Nanobody variants against a bacterial dsDNA-mimic protein

Target, a dsDNA-mimic protein from bacteria: MHDVELWSLDELCDHAFAIFEELAVDNLTASDYQAYQQHYESQSYVDLVPPGEGWEELAGTELDPQLHFEAQIGLAGEAGAPDRVLARILLSRDKDESLCHALWRGQF

Starting nanobody, numbered sequentially along the chain: EVQLVESGGGLVQPGGSLTLSCAASGFTVSNGSSAWYRQAPGKKRELVAGISSSGNTKYMDSVKGRFTISRDNAKNSVYLQMNSLRAEDTAVYYCATLVLLSKGEGARFRKLWGQGTLVTVSS

Co-folded model of the target and the binder:
Amino acid sequence: MHDVELWSLDELCDHAFAIFEELAVDNLTASDYQAYQQHYESQSYVDLVPPGEGWEELAGTELDPQLHFEAQIGLAGEAGAPDRVLARILLSRDKDESLCHALWRGQF
Amino acid sequence: EVQLVESGGGLVQPGGSLTLSCAASGFTVSNGSSAWYRQAPGKKRELVAGISSSGNTKYMDSVKGRFTISRDNAKNSVYLQMNSLRAEDTAVYYCATLVLLSKGEGARFRKLWGQGTLVTVSS
């Protein structure tokens, strides 16, 4: 690890949620966004996982598993139902790196 | 069960001060970030201030120098000290926190919201 400052994992999740809110505004109708806020937002989560396949090509760089994470933002499933991933966001823990790529996956 | 309960809102004159409190139960608040948001009628909810698990803070520009977010880990609580209040600060204030559900590199956080506390700044 070099001397650059790192985001904590919760700070990275905060960045991911901020990006998600912009994606939701851009990808949902006004009524679907209102429904999300009123009925689903309380079920929301973010998982920080290793980046899945395809991100190195999209980002144009090799990824470092100590620095680069995929934030999966979704809705937790109730009783036996699977979780629903709404967005996948590639982020870096390195405060000096402005890496950010996002894919909307949501279907309401 | 996890819960956030806000308190400390009320009516205050311009230039006055209030301290908002957010008490967490069912989880350790310092394991994730916490924030205060506000929403005035007919407006979008906006981030006012945040504090991370490592103690880093951030503020919206219009409140810098007037508002201070803090956390008391012994009381499992987050605070917003609001000074030099203006009419534009009138809103319902919400506490929100990231609740850590699992540790390690594959961590999951749940975002938890309180029910809100009203701050009215009026002469």

Every structure and every effect on binding described here comes from computation, not from experiment.

Variant 1. With p.Ser53Asn and p.Leu98Ile, the predicted interaction loses strength against the starting nanobody, which remains the working design. In the binder's CDR2, Ser53 hydrogen-bonds to Asp10 on a target helix, whereas Asn53 finds no steady partner. In CDR3, Ile98 packs against target Cys13 instead of Asp10. Target Asp14 gains a salt bridge to binder Lys111 but loses its hydrogen bond to binder Ser33. Releasing Asp10 is a plausible cost, though neither substitution is tested alone.

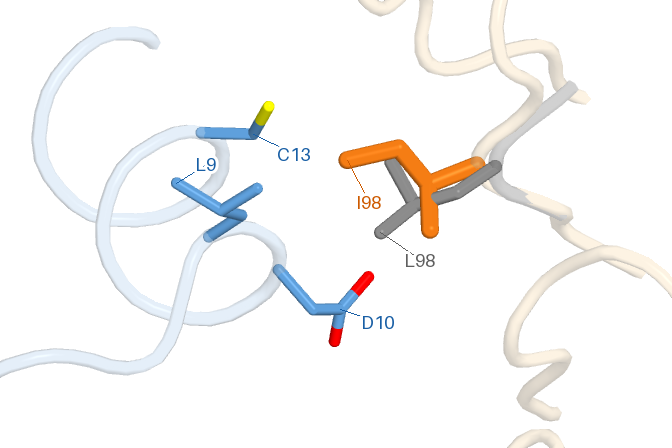
The p.Leu98Ile site near target Leu9, Asp10 and Cys13, with the old binder laid onto the new pose, the old side chain gray, the new one orange and target residues blue. The close-ups each come from a single predicted structure, whose polar contacts are dashed; a bond that most other predictions lack is treated as absent in the text.

Variant 2. With p.Ser33Arg and p.Leu98His, predicted engagement of the target wanes sharply. Ser33 in CDR1 rests against target Asp10, makes a backbone hydrogen bond with it and also hydrogen-bonds to Asp14. Arg33 forms a salt bridge with Asp14 but lets go of Asp10, while binder His98 trades Asp10 for target Cys13. A new charge pair apparently does not make up for what the two substitutions disturb.

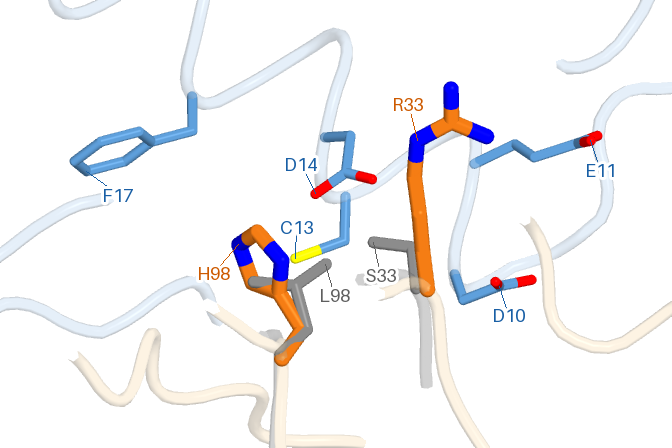
Substitutions p.Leu98His and p.Ser33Arg beside target Asp10, Cys13 and Asp14.

Variant 3. The pair p.Ser53His and p.Lys111Phe is predicted to be strongly affinity-reducing. It replaces the serine bonded to target Asp10 and a CDR3 lysine that only grazes target Phe17 and Ser44. The variant cannot be placed reliably on the target, so there are no new contacts to explain the loss.

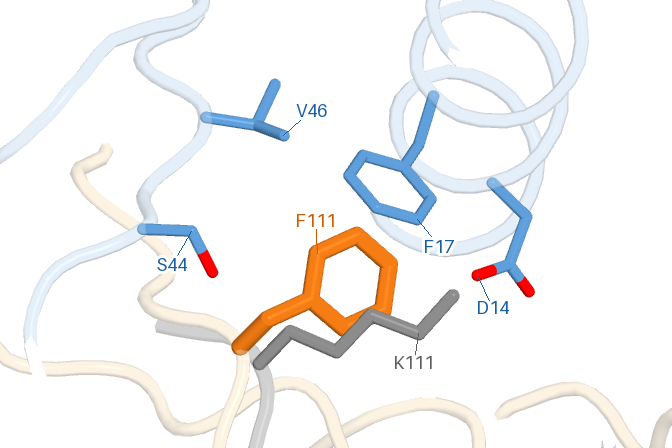
The p.Lys111Phe site with target Asp14, Phe17, Ser44 and Val46.

Variant 4. With p.Ser53Tyr and p.Arg110Tyr, the modelled interaction loses strength against the working design. Binder Tyr53 keeps the backbone hydrogen bond to target Asp10, but packing replaces the serine's other bond. In CDR3, Tyr110 lies against target Tyr45, which the arginine only brushed. The pose also shifts: binder Ser33 and Ala107 lose their backbone bonds with target Asp10 and Leu48, and framework Arg45 switches from target Glu41 to Glu21. These disruptions may outweigh the gains, which include a backbone bond between binder Lys111 and target Ser44.

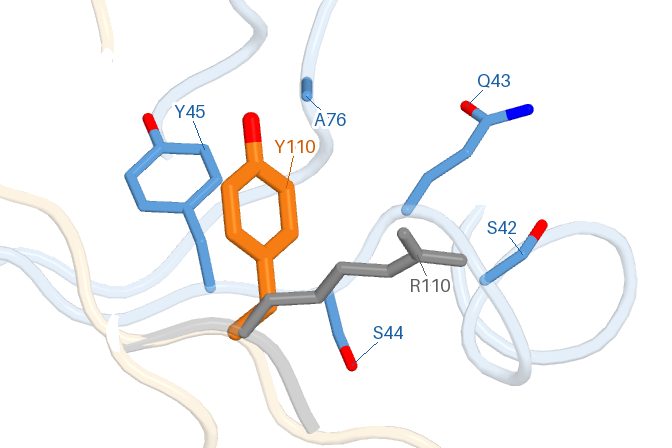
Substitution p.Arg110Tyr among target Ser42, Gln43, Ser44, Tyr45 and Ala76.

Variant 5. Engagement of the target by the p.Ser52Asn variant is predicted to wane. Like the serine, this CDR2 asparagine packs against target Glu11 and hydrogen-bonds to it. However, nearby binder Asn56 loses its own bond to Glu11, which suggests that the smaller serine lets both residues share the carboxylate.

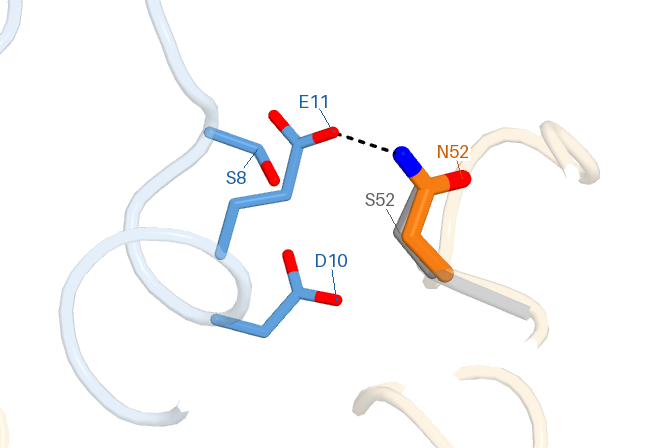
Substitution p.Ser52Asn beside target Ser8, Asp10 and Glu11.

Variant 6. For p.Phe109Leu, the computed effect is strongly affinity-reducing. The CDR3 phenylalanine lies against Leu9, Asp10 and Cys13 of the target helix while its backbone pairs with Val46 on a target strand. Leucine keeps the backbone bond but loses the helix packing, and a new hydrogen bond from binder Arg45 to target Tyr40 does not compensate. The site appears to need the ring's reach as well as its hydrophobicity.

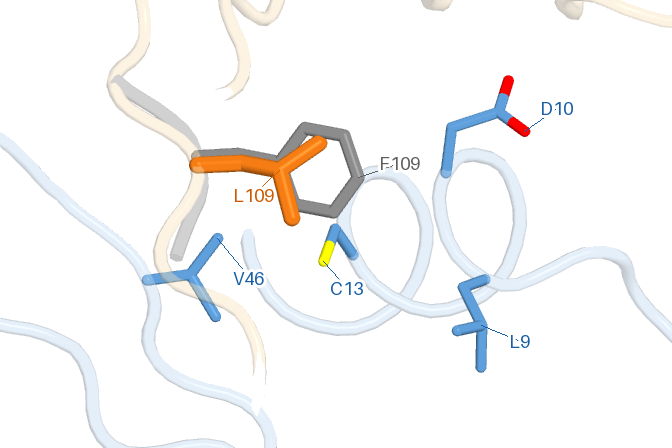
Substitution p.Phe109Leu with target Leu9, Asp10, Cys13 and Val46.

Variant 7. The interaction made with p.Arg108Ser and p.Lys111Pro is predicted to lose strength. Arg108 in CDR3 packs against target Tyr45 and Asp47 and forms salt bridges with Asp47 and Asp83, whereas serine offers only a hydrogen bond to Asp47. Binder Pro111 gains packing against target Phe17, Ser44 and Tyr45, but binder Arg45 loses its bridge to target Glu41. On this acidic surface, the lost charge pairs probably matter more than the added packing.

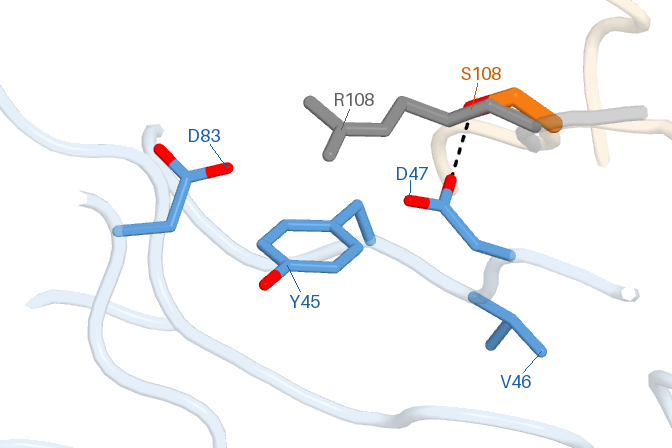
The p.Arg108Ser site with target Tyr45, Val46, Asp47 and Asp83.

Variant 8. With p.Phe109Asp, modelled engagement falls steeply, and no dependable binding orientation emerges. Aspartate removes the ring that covers target Leu9 and Cys13 and would put a negative charge near target Asp10. Lost packing is the likely cause, as with leucine, perhaps compounded by repulsion.

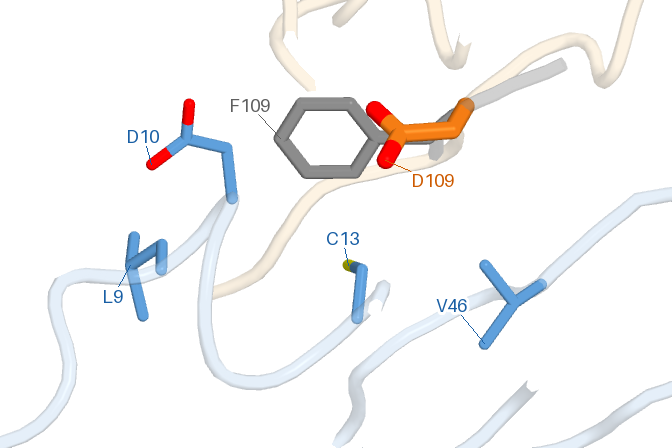
Substitution p.Phe109Asp with target Leu9, Asp10, Cys13 and Val46.

Variant 9. Together, p.Arg110Asp and p.Lys111Glu are predicted to be strongly affinity-reducing. The original CDR3 residues only skim the target around Phe17, Ser42, Ser44 and Tyr45, and the variant's placement is too uncertain for contacts to explain the result. Turning two positive charges negative may repel the acidic target.

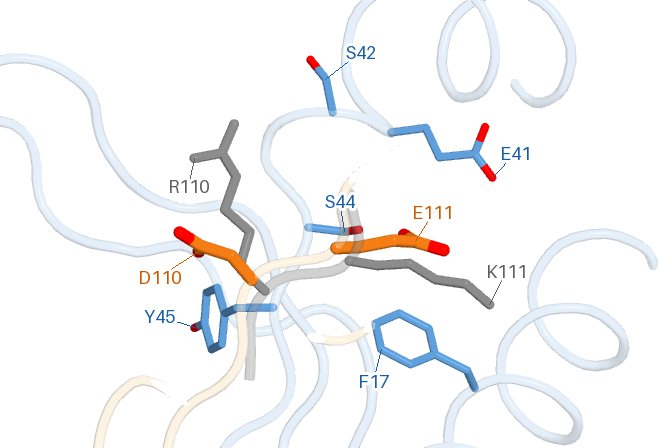
Substitutions p.Lys111Glu and p.Arg110Asp, laid onto the earlier design's pose, near target Phe17, Glu41, Ser42, Ser44 and Tyr45.

Variant 10. With p.Ser52Arg, the computed interaction is weaker than that of the working design. Arginine still packs against target Glu11 and replaces the serine's hydrogen bond with a salt bridge. Yet binder Asn56 again loses its bond to Glu11, so a complementary charge seems to be worth less here than the shared hydrogen bonding.

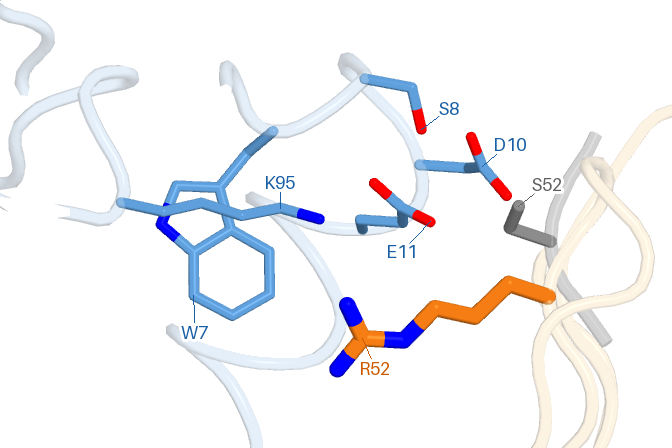
Substitution p.Ser52Arg among target Trp7, Ser8, Asp10, Glu11 and Lys95.

Variant 11. Engagement by the p.Ser52Lys variant is expected to wane. Lysine stays against target Glu11 without hydrogen-bonding to it and forms a salt bridge with target Asp14. Binder Ser33 loses its packing against target Asp10, and binder Asn56 its bond to Glu11. All three larger residues tried at position 52 break that bond, which points to crowding.

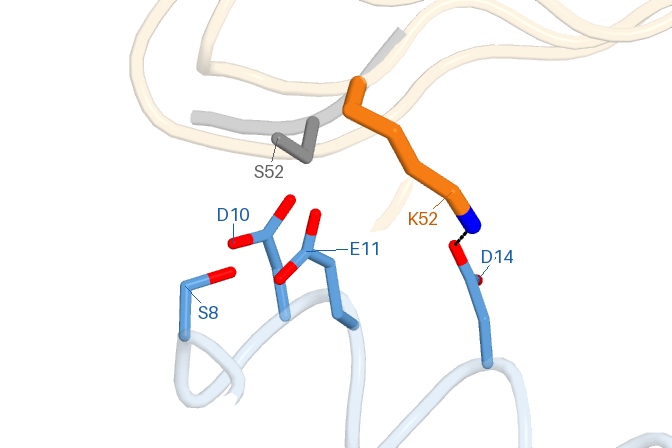
Substitution p.Ser52Lys beside target Ser8, Asp10, Glu11 and Asp14.

Variant 12. The combination of p.Ser53Asn and p.Lys111Gly is computed to be strongly affinity-reducing, and it yields no trustworthy pose. Asparagine may forfeit the serine's bonds to target Asp10, as in variant 1. Glycine removes a positive side chain near target Phe17 and Ser44 and may loosen CDR3. Their contributions cannot be separated.

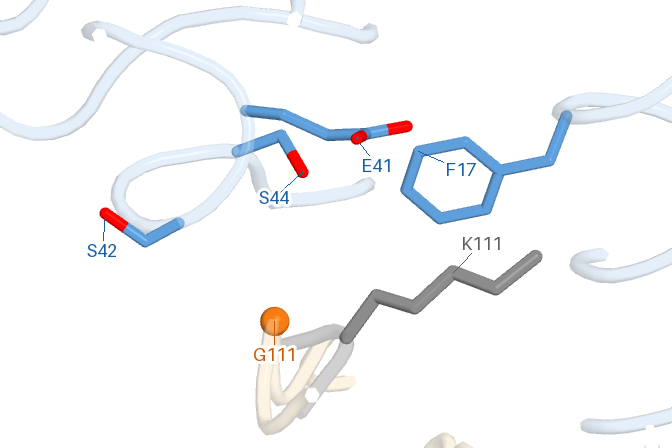
The p.Lys111Gly site, with the variant laid onto the earlier design's pose, near target Phe17, Glu41, Ser42 and Ser44.

Variant 13. With p.Ala107Gly, the predicted interaction roughly keeps the strength of the working design. This CDR3 position bonds backbone to backbone with Leu48 on the target strand, which glycine can do too. Elsewhere, binder Arg45 gains a hydrogen bond to target Tyr40, and binder Phe109 loses its packing against target Asp10. The methyl group seems to matter little, and the working design retains alanine.

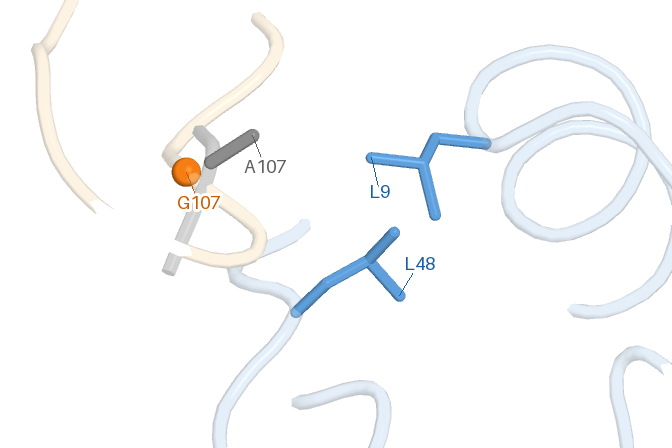
Substitution p.Ala107Gly with target Leu9 and Leu48.

Variant 14. With p.Lys111Arg, predicted engagement of the target intensifies. Where lysine only grazes target Phe17 and Ser44, arginine packs against Phe17 and forms a salt bridge with target Glu21. Binder Arg45 also gains a hydrogen bond to target Tyr40. The flat, charged guanidinium group plausibly suits a site that is both aromatic and acidic. This variant becomes the working design.

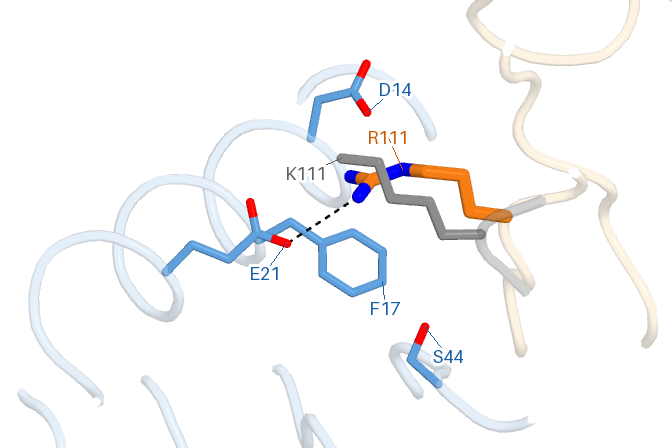
Substitution p.Lys111Arg among target Asp14, Phe17, Glu21 and Ser44.

Variant 15. Adding p.Ser33Tyr and p.Leu98Trp is predicted to be affinity-enhancing. Binder Tyr33 exchanges the serine's hydrogen bonds for packing along target Asp10, Glu11 and Asp14. Binder Leu98 touches target Asp10 and Phe17, whereas Trp98 spans Cys13, Asp14 and Phe17 on the helix and Ser44, Tyr45 and Val46 on the strand. Binder Lys58 gains a salt bridge to Asp14, although binder Arg111 loses its contacts with target Phe17 and Glu21, and binder Arg110 its packing against target Gln43. Filling the space between helix and strand may explain the gain, but the credit belongs to the pair, and both are carried forward.

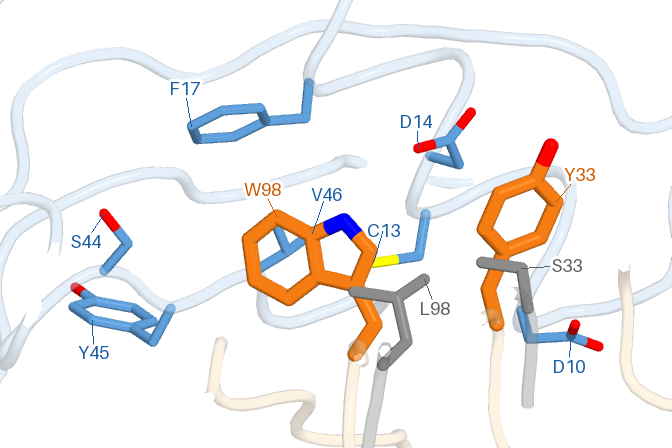
Substitutions p.Leu98Trp and p.Ser33Tyr with target Asp10, Cys13, Asp14, Phe17 and Ser44 to Val46.

Variant 16. With p.Glu105Asp and p.Arg108Lys, the modelled interaction gains strength over the working design. In CDR3, Asp105 settles against Pro50 in a target loop, which the glutamate hardly touched. Binder Lys108 keeps the packing against target Tyr45 and Asp47 and the salt bridge to Asp83, but not the bridge to Asp47. Binder Trp98 gains a hydrogen bond to target Asp14, binder Ala107 meets target Leu9, and binder Arg110 moves from target Tyr45 to Gln43. The shorter side chains may let CDR3 seat more closely, though neither is tested alone. Both are kept.

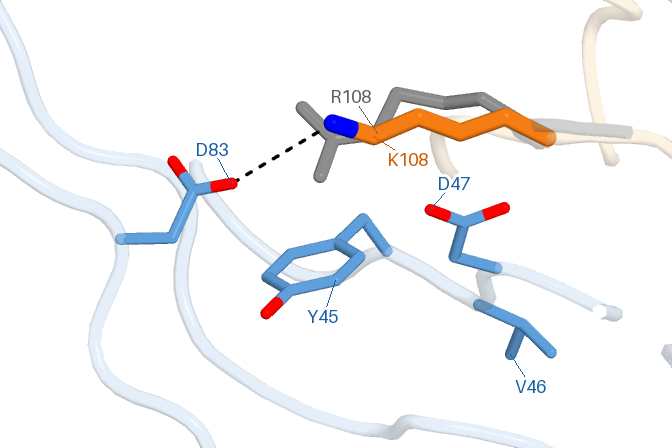
The p.Arg108Lys site with target Tyr45, Val46, Asp47 and Asp83.

The best design overall combines p.Ser33Tyr, p.Leu98Trp, p.Glu105Asp, p.Arg108Lys and p.Lys111Arg. Its interface is modelled with confidence, and its predicted binding is far stronger than that of the starting nanobody.

Final sequence: EVQLVESGGGLVQPGGSLTLSCAASGFTVSNGYSAWYRQAPGKKRELVAGISSSGNTKYMDSVKGRFTISRDNAKNSVYLQMNSLRAEDTAVYYCATWVLLSKGDGAKFRRLWGQGTLVTVSS

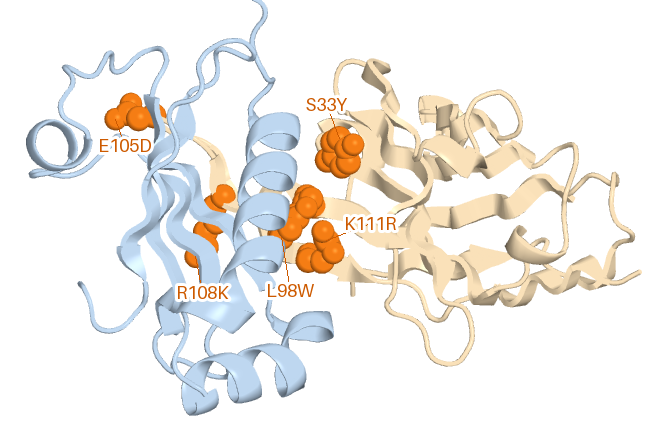
The whole final complex, with the target pale blue, the binder pale orange and the side chains that differ from the start as orange spheres.

The predictions favor a binder that holds both the target's acidic helix and the neighboring strand. Aromatic side chains supply much of the packing: Phe109 against the helix, and Trp98 between helix and strand, accompanied by Tyr33. In CDR2, small polar residues are preferred, with Ser52 and Asn56 sharing target Glu11 and Ser53 bonding to target Asp10. The backbone at binder positions 107, 109 and 111 pairs with the target strand, and position 107 accepts alanine or glycine.

Around this core, the models favor arginine over lysine at binder position 111, and Asp105 together with Lys108. Positive charges at binder positions 45, 58 and 108 meet target Glu41, Asp14 and Asp83, respectively. The predictions argue against enlarging Ser52, even to add a salt bridge, against removing the ring at 109, and against making 110 and 111 both acidic. Replacing Ser53 or removing the charge at 108 also looks unfavorable, although those changes are seen only alongside others.